# Substitutions in a nanobody against a Chlamydiota FeS cluster biogenesis domain-containing protein

Target, the FeS cluster biogenesis domain-containing protein: MSITARAAKKYLDILQEDGKPGWGIRFEERMAGCSGFEYVLDFSEKAEENDEVFVSNGIEIHVEKNMVPRLLGSEIDYVDGLQGAGFKISNPNVRSSCGCGSSHNY

Starting nanobody, numbered sequentially along the chain: EVQLQASGGGLVQAGGSLRLSCAASRSISDFLVMGWYRQAPGKQRELVASISKIGLLNYPDSVKGRFAISRDNAENTVYLQMNSLKPEDTAVYYCNTRTRSGEQFWGQGTQVTVSS

Here is the predicted structure of the unmutated complex.
């Protein structure tokens, strides 16, 4: 699990604006579309007992242990372009979308 | 209870653009994910774009590069900019929010019609 330097800087700015200095980031999958999954990022004050913790560019990344095999090697990046500004996930374990075009499979 | 008001649909020629808006009745920072879905007649509702609380973007391949989701927390509004529209994008578009507990809220649909 990693976060790019530019994404880490952006996340630290968000934490400061929201009054959450020192918080980590929660990275998870939730069901979406036709039996596929989507990524979700959320604020995480502290790691939970069932979390694995990864540290990258000064950010703690909290991932529930049962999700680690599917998410391992993922990179959190930040994009800011004509198609919108926001975080983007690259996951080397993802092969293709399911037939609905809104989700991914492993 | 959360109310979502979707607007901005209409009739547009292929290659054109539309911007959809979804105003929420309470702070959008309370939701884990906000997004847009669409449903064409006889088809299942499908995700078009979503943005998480901290700004993670999701797009299916069918709209990637053409649609952009954004939000304005001060206005409690989520936007969908749709460019390079195709007749295949014709559908009713719904905005949706989800909480961390799994609760979902749906807006009324707004019709988007793309003519060739």
């Amino acid at each position: 699990m990693s976060i790019t330097a530019r994404a880490a800087k952006k996340y630290l700015d968000i934490l400061q604006e929201d009054g959450k200095p020192g918080w980590g980031i929660r990275f998870e999958e939730r069901m979406a579309g036709c039996s596929g999954f989507e990524y979700v990022l959320d604020f995480s004050e502290k790691a939970e007992e069932n979390d694995e913790v990864f540290v990258s560019n000064g950010i703690e990344i909290h991932v529930e242990k049962n999700m680690v095999p599917r998410l391992l090697g993922s990179e959190i990046d930040y994009v800011d372009g004509l198609q919108g500004a926001g975080f983007k996930i690259s996951n080397p374990n993802v092969r293709s979308s399911c037939g609905c075009g809104s989700s991914h499979n492993y | 209870e959360v109310q979502l008001q979707a607007s901005g649909g209409g009739l547009v020629q292929a290659g054109g653009s539309l911007r959809l808006s979804c105003a929420a009745s309470r702070s959008i920072s309370d939701f884990l994910v906000m997004g847009w879905y669409r449903q064409a007649p006889g088809k299942q509702r499908e995700l078009v774009a979503s943005i998480s609380k901290i700004g993670l973007l999701n797009y299916p391949d069918s709209v990637k590069g053409r649609f952009a989701i954004s939000r304005d927390n001060a206005e409690n509004t989520v936007y969908l900019q749709m460019n390079s529209l195709k007749p295949e994008d014709t559908a009713v578009y719904y905005c949706n929010t989800r909480t961390r507990s799994g609760e979902q809220f749906w807006g009324q649909g707004t019709q988007v019609t793309v003519s060739s």

All structures and binding effects are computed rather than measured, and may be mistaken.

## L57→T and R98→N

This mutant is predicted to be tolerated, with essentially no change. In CDR2, L57 lies against target G86 and shares a backbone hydrogen bond with F87, whereas threonine bonds to target K88. In CDR3, N98 loses the salt bridge to target E38, so either that bridge is dispensable or other changes offset it. The parent sequence is retained.

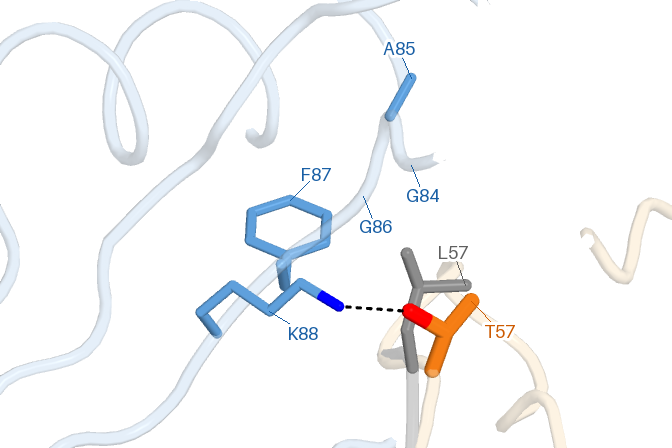
L57→T beside target G86, F87 and K88, with the old side chain gray, the new one orange and target residues blue. Each close-up shows one of several predicted models, with close polar atoms joined by dashes; a bond that most other predictions lack is treated as absent in the text.

## G55→H and R100→K

Together, these substitutions are predicted to be damaging, and are dropped. G55 hydrogen-bonds to the target F87 backbone, and R100 forms salt bridges with target E28 and D42. Lysine keeps the charge but may not span both acids, although the mutant's placement is too uncertain to tell.

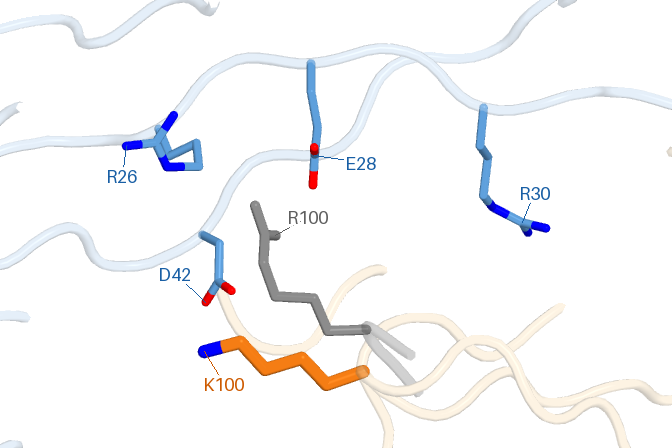
R100→K with target R26, E28, R30 and D42.

## S52→F, I54→E and R98→N

The triple mutant is predicted to be severely damaging, and yields no reliable complex. S52 normally bonds to the target L41 backbone, which a phenylalanine side chain cannot do. Glutamate replaces an isoleucine nestled among target Y11, I25, L41, D42 and F43, plausibly putting a negative charge in a mostly nonpolar site beside another acid.

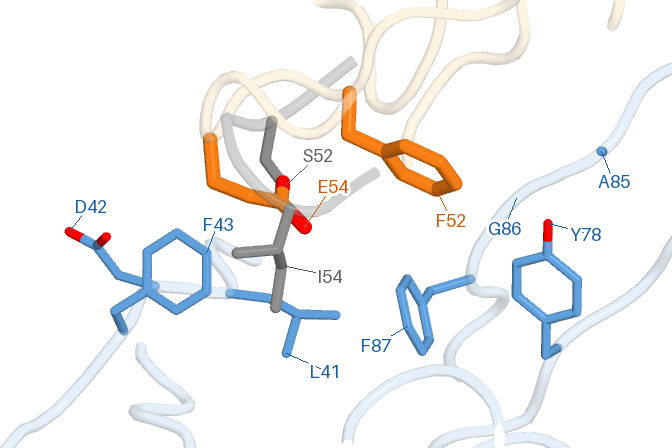
I54→E and S52→F near target L41, D42 and F43.

## S52→H and I54→L

This milder pair is also predicted to be damaging, and the parent sequence stands. Histidine may be too bulky for serine's place beside target L41, while leucine keeps isoleucine's hydrophobicity but shifts its branch point. Without a dependable binding mode, neither explanation can be checked.

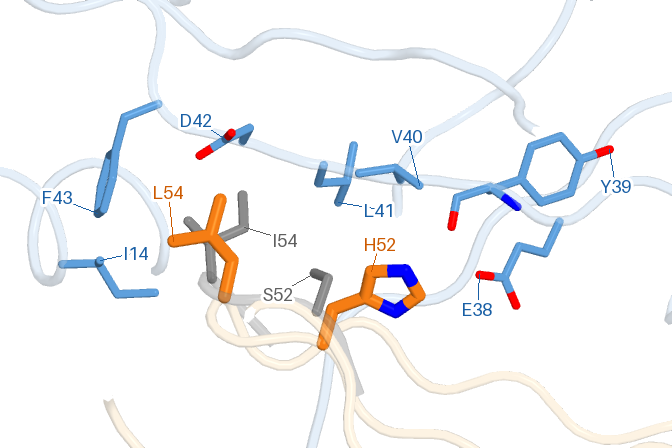
I54→L and S52→H near target V40, L41, D42 and F43.

## L56→A, N58→F and G102→D

These substitutions are predicted to be strongly advantageous, and the mutant becomes the parent sequence. L56 touches target Y39, V40, L41, F87, K88 and I89, but alanine keeps only L41. F58 trades a hydrogen bond to the target Y39 backbone for packing along F37, E38 and Y39. D102 adds a salt bridge to target R30 where glycine had no lasting contact.

Binder L47, S52 and I54 also gain contacts with target A32, V40 and F87, respectively. The smaller residue at 56 may let CDR2 settle closer, but the three contributions cannot be separated.

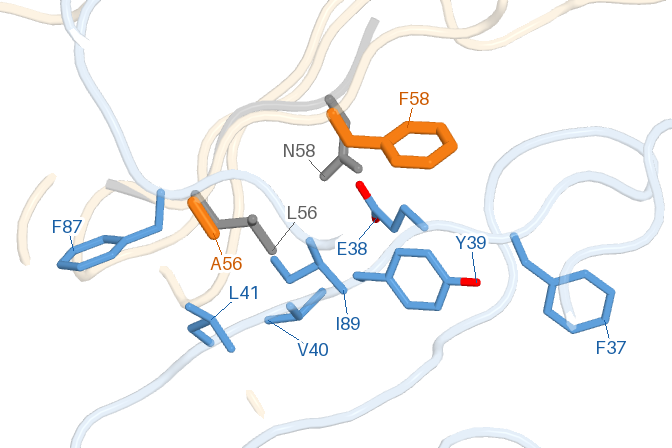
L56→A and N58→F with target F37, E38, Y39 and L41.

## S50→I and Y59→N

The prediction for this pair is that it is highly damaging. Isoleucine still touches target E38 but cannot reproduce serine's hydrogen bond to it, and the shorter N59 loses tyrosine's bond to the target Q83 backbone. Framework Q44 and L47 also lose their contacts with target C34 and A32, suggesting a wider loosening. Neither substitution is kept.

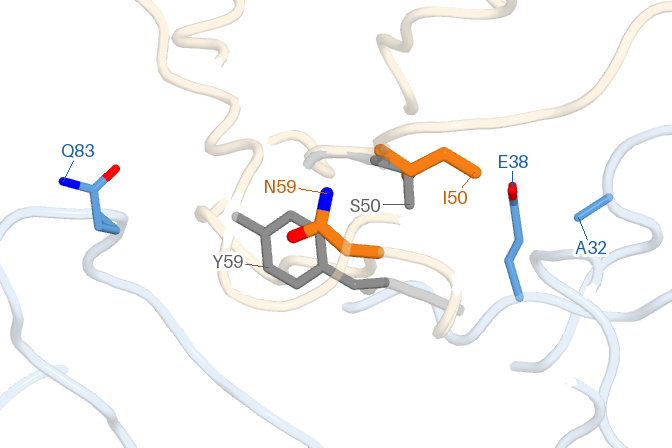
S50→I and Y59→N with target A32, E38 and Q83.

## F58→A and Y59→N

Replacing both aromatics is predicted to be very damaging, leaving the parent sequence in place. Alanine only grazes target E38, where phenylalanine covers F37 through Y39, and the bond to target Q83 disappears again. Y59→N is common to this mutant and the preceding one, which casts suspicion on it without isolating it.

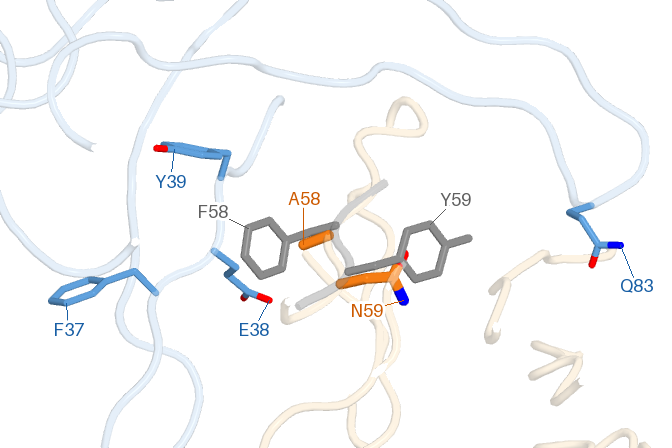
F58→A and Y59→N with target F37, E38, Y39 and Q83.

## I54→T and G55→W

This combination is predicted to be advantageous and is carried forward. Threonine, β-branched like isoleucine, stays against target Y11, L41, D42 and F43 and adds a hydrogen bond to the L41 backbone. It gives up contact with target F87, but W55 now rests against that residue while preserving glycine's backbone bond to it. The gain plausibly comes from adding a polar anchor while keeping F87 covered.

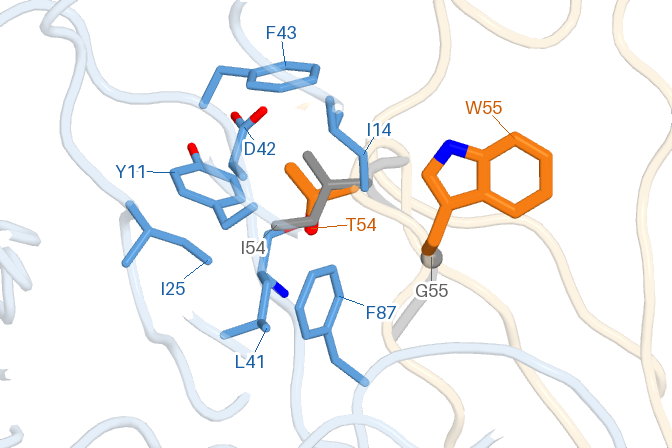
I54→T and G55→W with target Y11, L41, F43 and F87.

## A56→G and R100→Y

The mutant is predicted to be severely damaging and is set aside. Glycine removes the methyl group touching target L41, and tyrosine cannot replace arginine's salt bridges to target E28 and D42. Either loss could matter, but no trustworthy arrangement emerges to distinguish them.

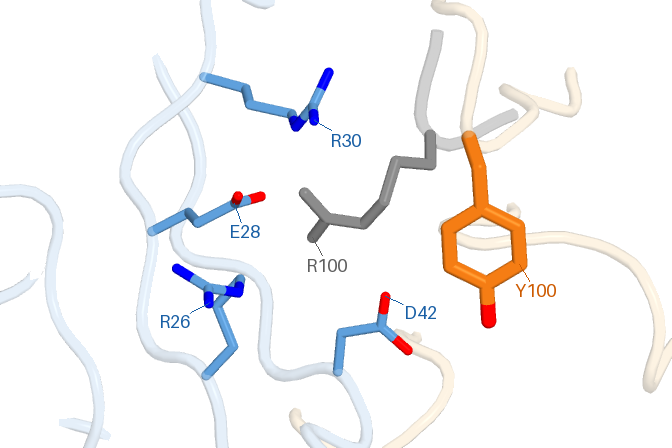
R100→Y, laid onto the parent sequence's pose, with target R26, E28, R30 and D42.

## L57→F and F58→Y

Though chemically modest, these substitutions are predicted to be strongly damaging and are not retained. F57 keeps the backbone bond to target F87 but shifts from G84 and A85 toward V79 and K88. Y58 loses target Y39, while binder T54 and W55 lose their packing with target Y11 and F87. The added bulk may displace the whole loop.

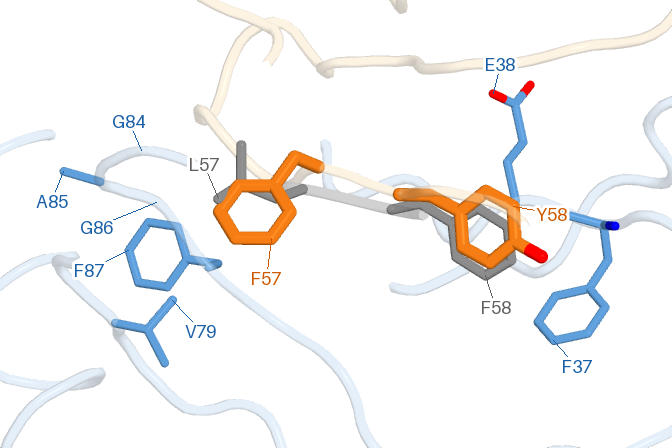
L57→F and F58→Y with target F37, E38, V79 and G84 through F87.

## A56→L and L57→S

Restoring L56 alongside S57 is predicted to be highly damaging, so the parent sequence is unchanged. Leucine occupies position 56 in the starting design but may no longer fit beside target L41 in the altered loop. Serine removes the nonpolar side chain lying over target G84, A85 and G86. Both readings are tentative, as the mutant cannot be placed reliably.

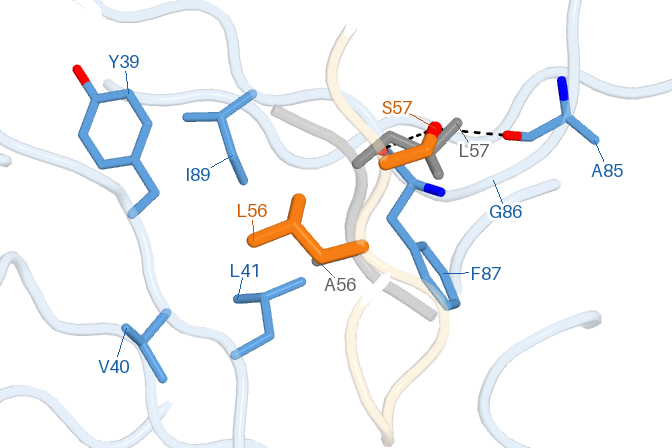
L57→S and A56→L near target L41, A85, G86 and F87.

## T54→F and A56→S

This pair is predicted to be very damaging and is discarded. Phenylalanine replaces the hydroxyl bonded to the target L41 backbone with a large ring, and serine makes the small contact with L41 polar. The binding mode is unresolved, so crowding at position 54 is only a possible cause.

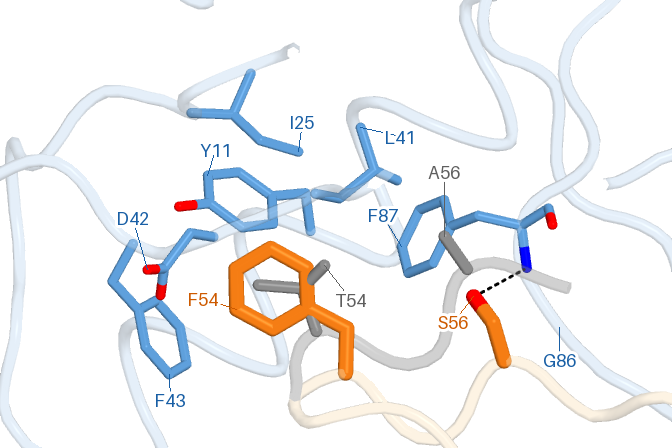
T54→F and A56→S near target Y11, L41, F43 and F87.

## S52→N and K53→R

These substitutions are predicted to be advantageous and join the parent sequence. Asparagine preserves serine's bond to the target L41 backbone and also touches V40. Arginine keeps lysine's contact with target F43 and recovers a salt bridge to D42 that lysine makes in the starting design but has since lost. These additions apparently outweigh lost contacts between binder T54, L57 and F58 and target Y11, G84 and F37, respectively.

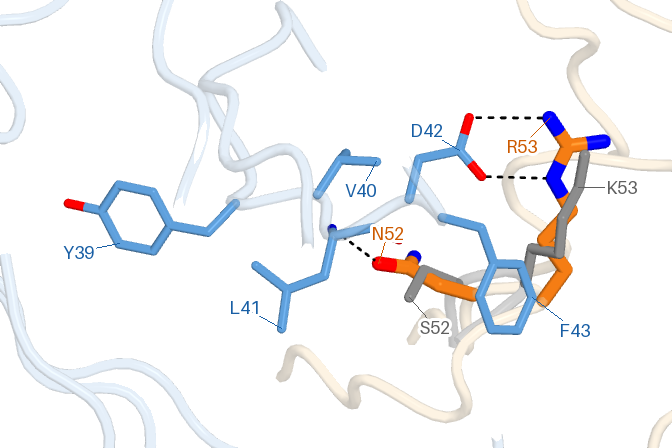
K53→R and S52→N with target V40, L41, D42 and F43.

## R53→P, W55→Y and L57→A

In combination, the three are predicted to be severely damaging, and none is kept. Proline removes the salt bridge to target D42 and restricts the backbone. Tyrosine shrinks a side chain that now reaches target I14, and alanine offers less surface to target A85 and G86. The complex is too uncertain to assign blame.

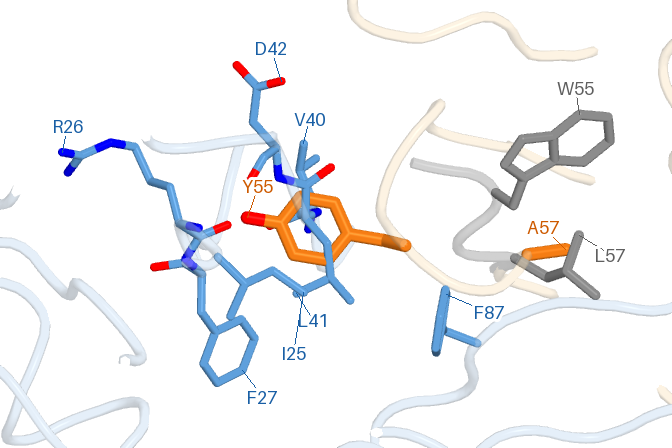
L57→A and W55→Y, laid onto the parent sequence's pose, with target L41, D42 and F87.

## N52→V, L57→W and R100→L

This more hydrophobic mutant is predicted to be strongly damaging, with no convincing binding mode, and is dropped. Valine has no side-chain donor for the target L41 backbone, leucine cannot pair with target E28 or D42, and tryptophan may overcrowd the surface at target A85 and G86.

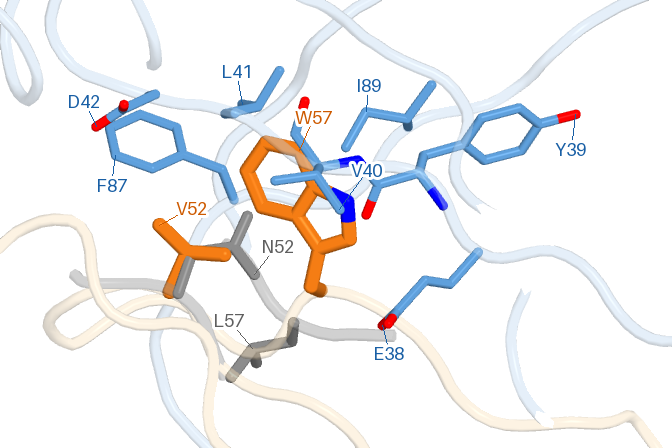
L57→W and N52→V, laid onto the parent sequence's pose, with target V40, L41 and F87.

## N52→S and A56→P

The pair is predicted to be highly damaging, and the parent sequence stays. Serine bonds to target L41 in earlier designs, making proline the likelier cause. Proline could distort the backbone between W55 and L57, both bonded to target F87, although no well-defined complex confirms this.

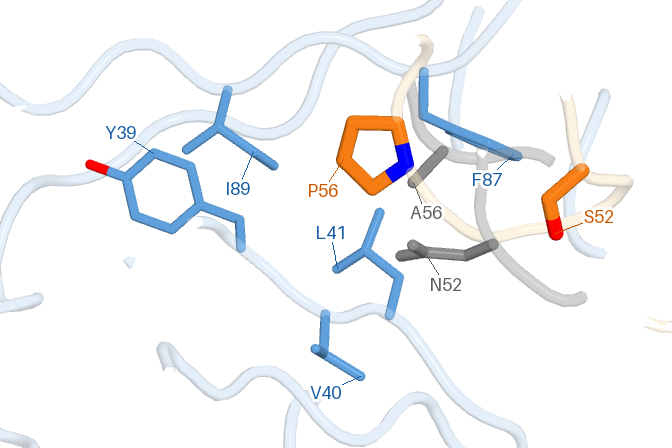
A56→P and N52→S near target V40, L41 and F87.

## T54→Y and D102→W

These aromatic substitutions are predicted to be very damaging and are not adopted. The nanobody binds in a different orientation, with Y54 losing the bond to target L41 and only brushing E28 and D42. W102 abandons the salt bridge to target R30 and covers target Y11, I14, L41, D42, F43 and F87, much of CDR2's former site. An exposed tryptophan may thus compete for that patch.

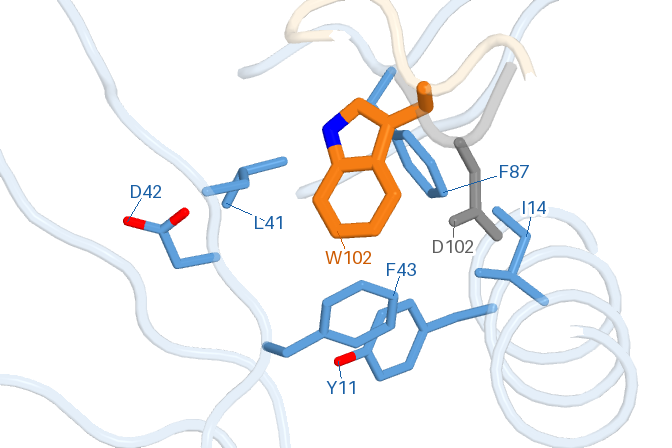
D102→W with target Y11, I14, L41, F43 and F87, with the old binder laid onto the new pose.

## Final design and target preferences

The best design carries S52→N, K53→R, I54→T, G55→W, L56→A, N58→F and G102→D. It is predicted to be far better than the starting nanobody, with a confidently modelled interface.

Final sequence: EVQLQASGGGLVQAGGSLRLSCAASRSISDFLVMGWYRQAPGKQRELVASINRTWALFYPDSVKGRFAISRDNAENTVYLQMNSLKPEDTAVYYCNTRTRSDEQFWGQGTQVTVSS

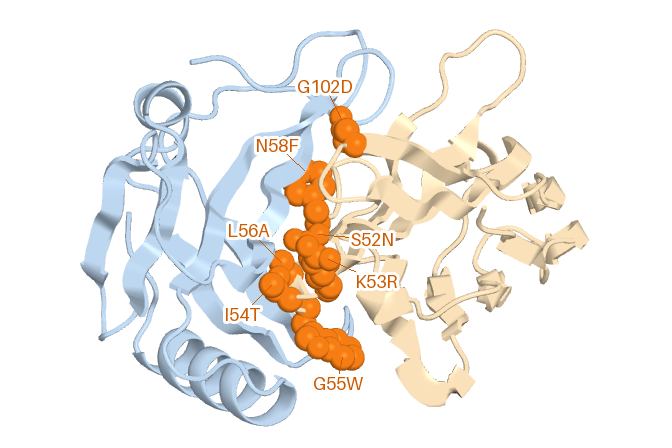
The final complex, with the target pale blue, the nanobody pale orange and side chains that differ from the start as orange spheres.

The predictions favor a closely fitted CDR2, although every mutant combines substitutions and individual preferences remain inferences. Compact hydrogen-bonding residues, N52 and T54, suit the target L41 backbone, and a small A56 suits its side chain. W55 and L57 bond to the target F87 backbone while covering I14 and A85–G86, and F58 lies along target E38 and Y39. S50 and Y59 supply hydrogen bonds to target E38 and Q83.

Around this core, the predictions favor complementary charges: R53 for target D42, R100 for target E28 and D42, and D102 for target R30. They disfavor rings at binder positions 52, 54 and 57, glycine or proline at 56, and substitutions that remove the polar anchors at 50, 59 or 100.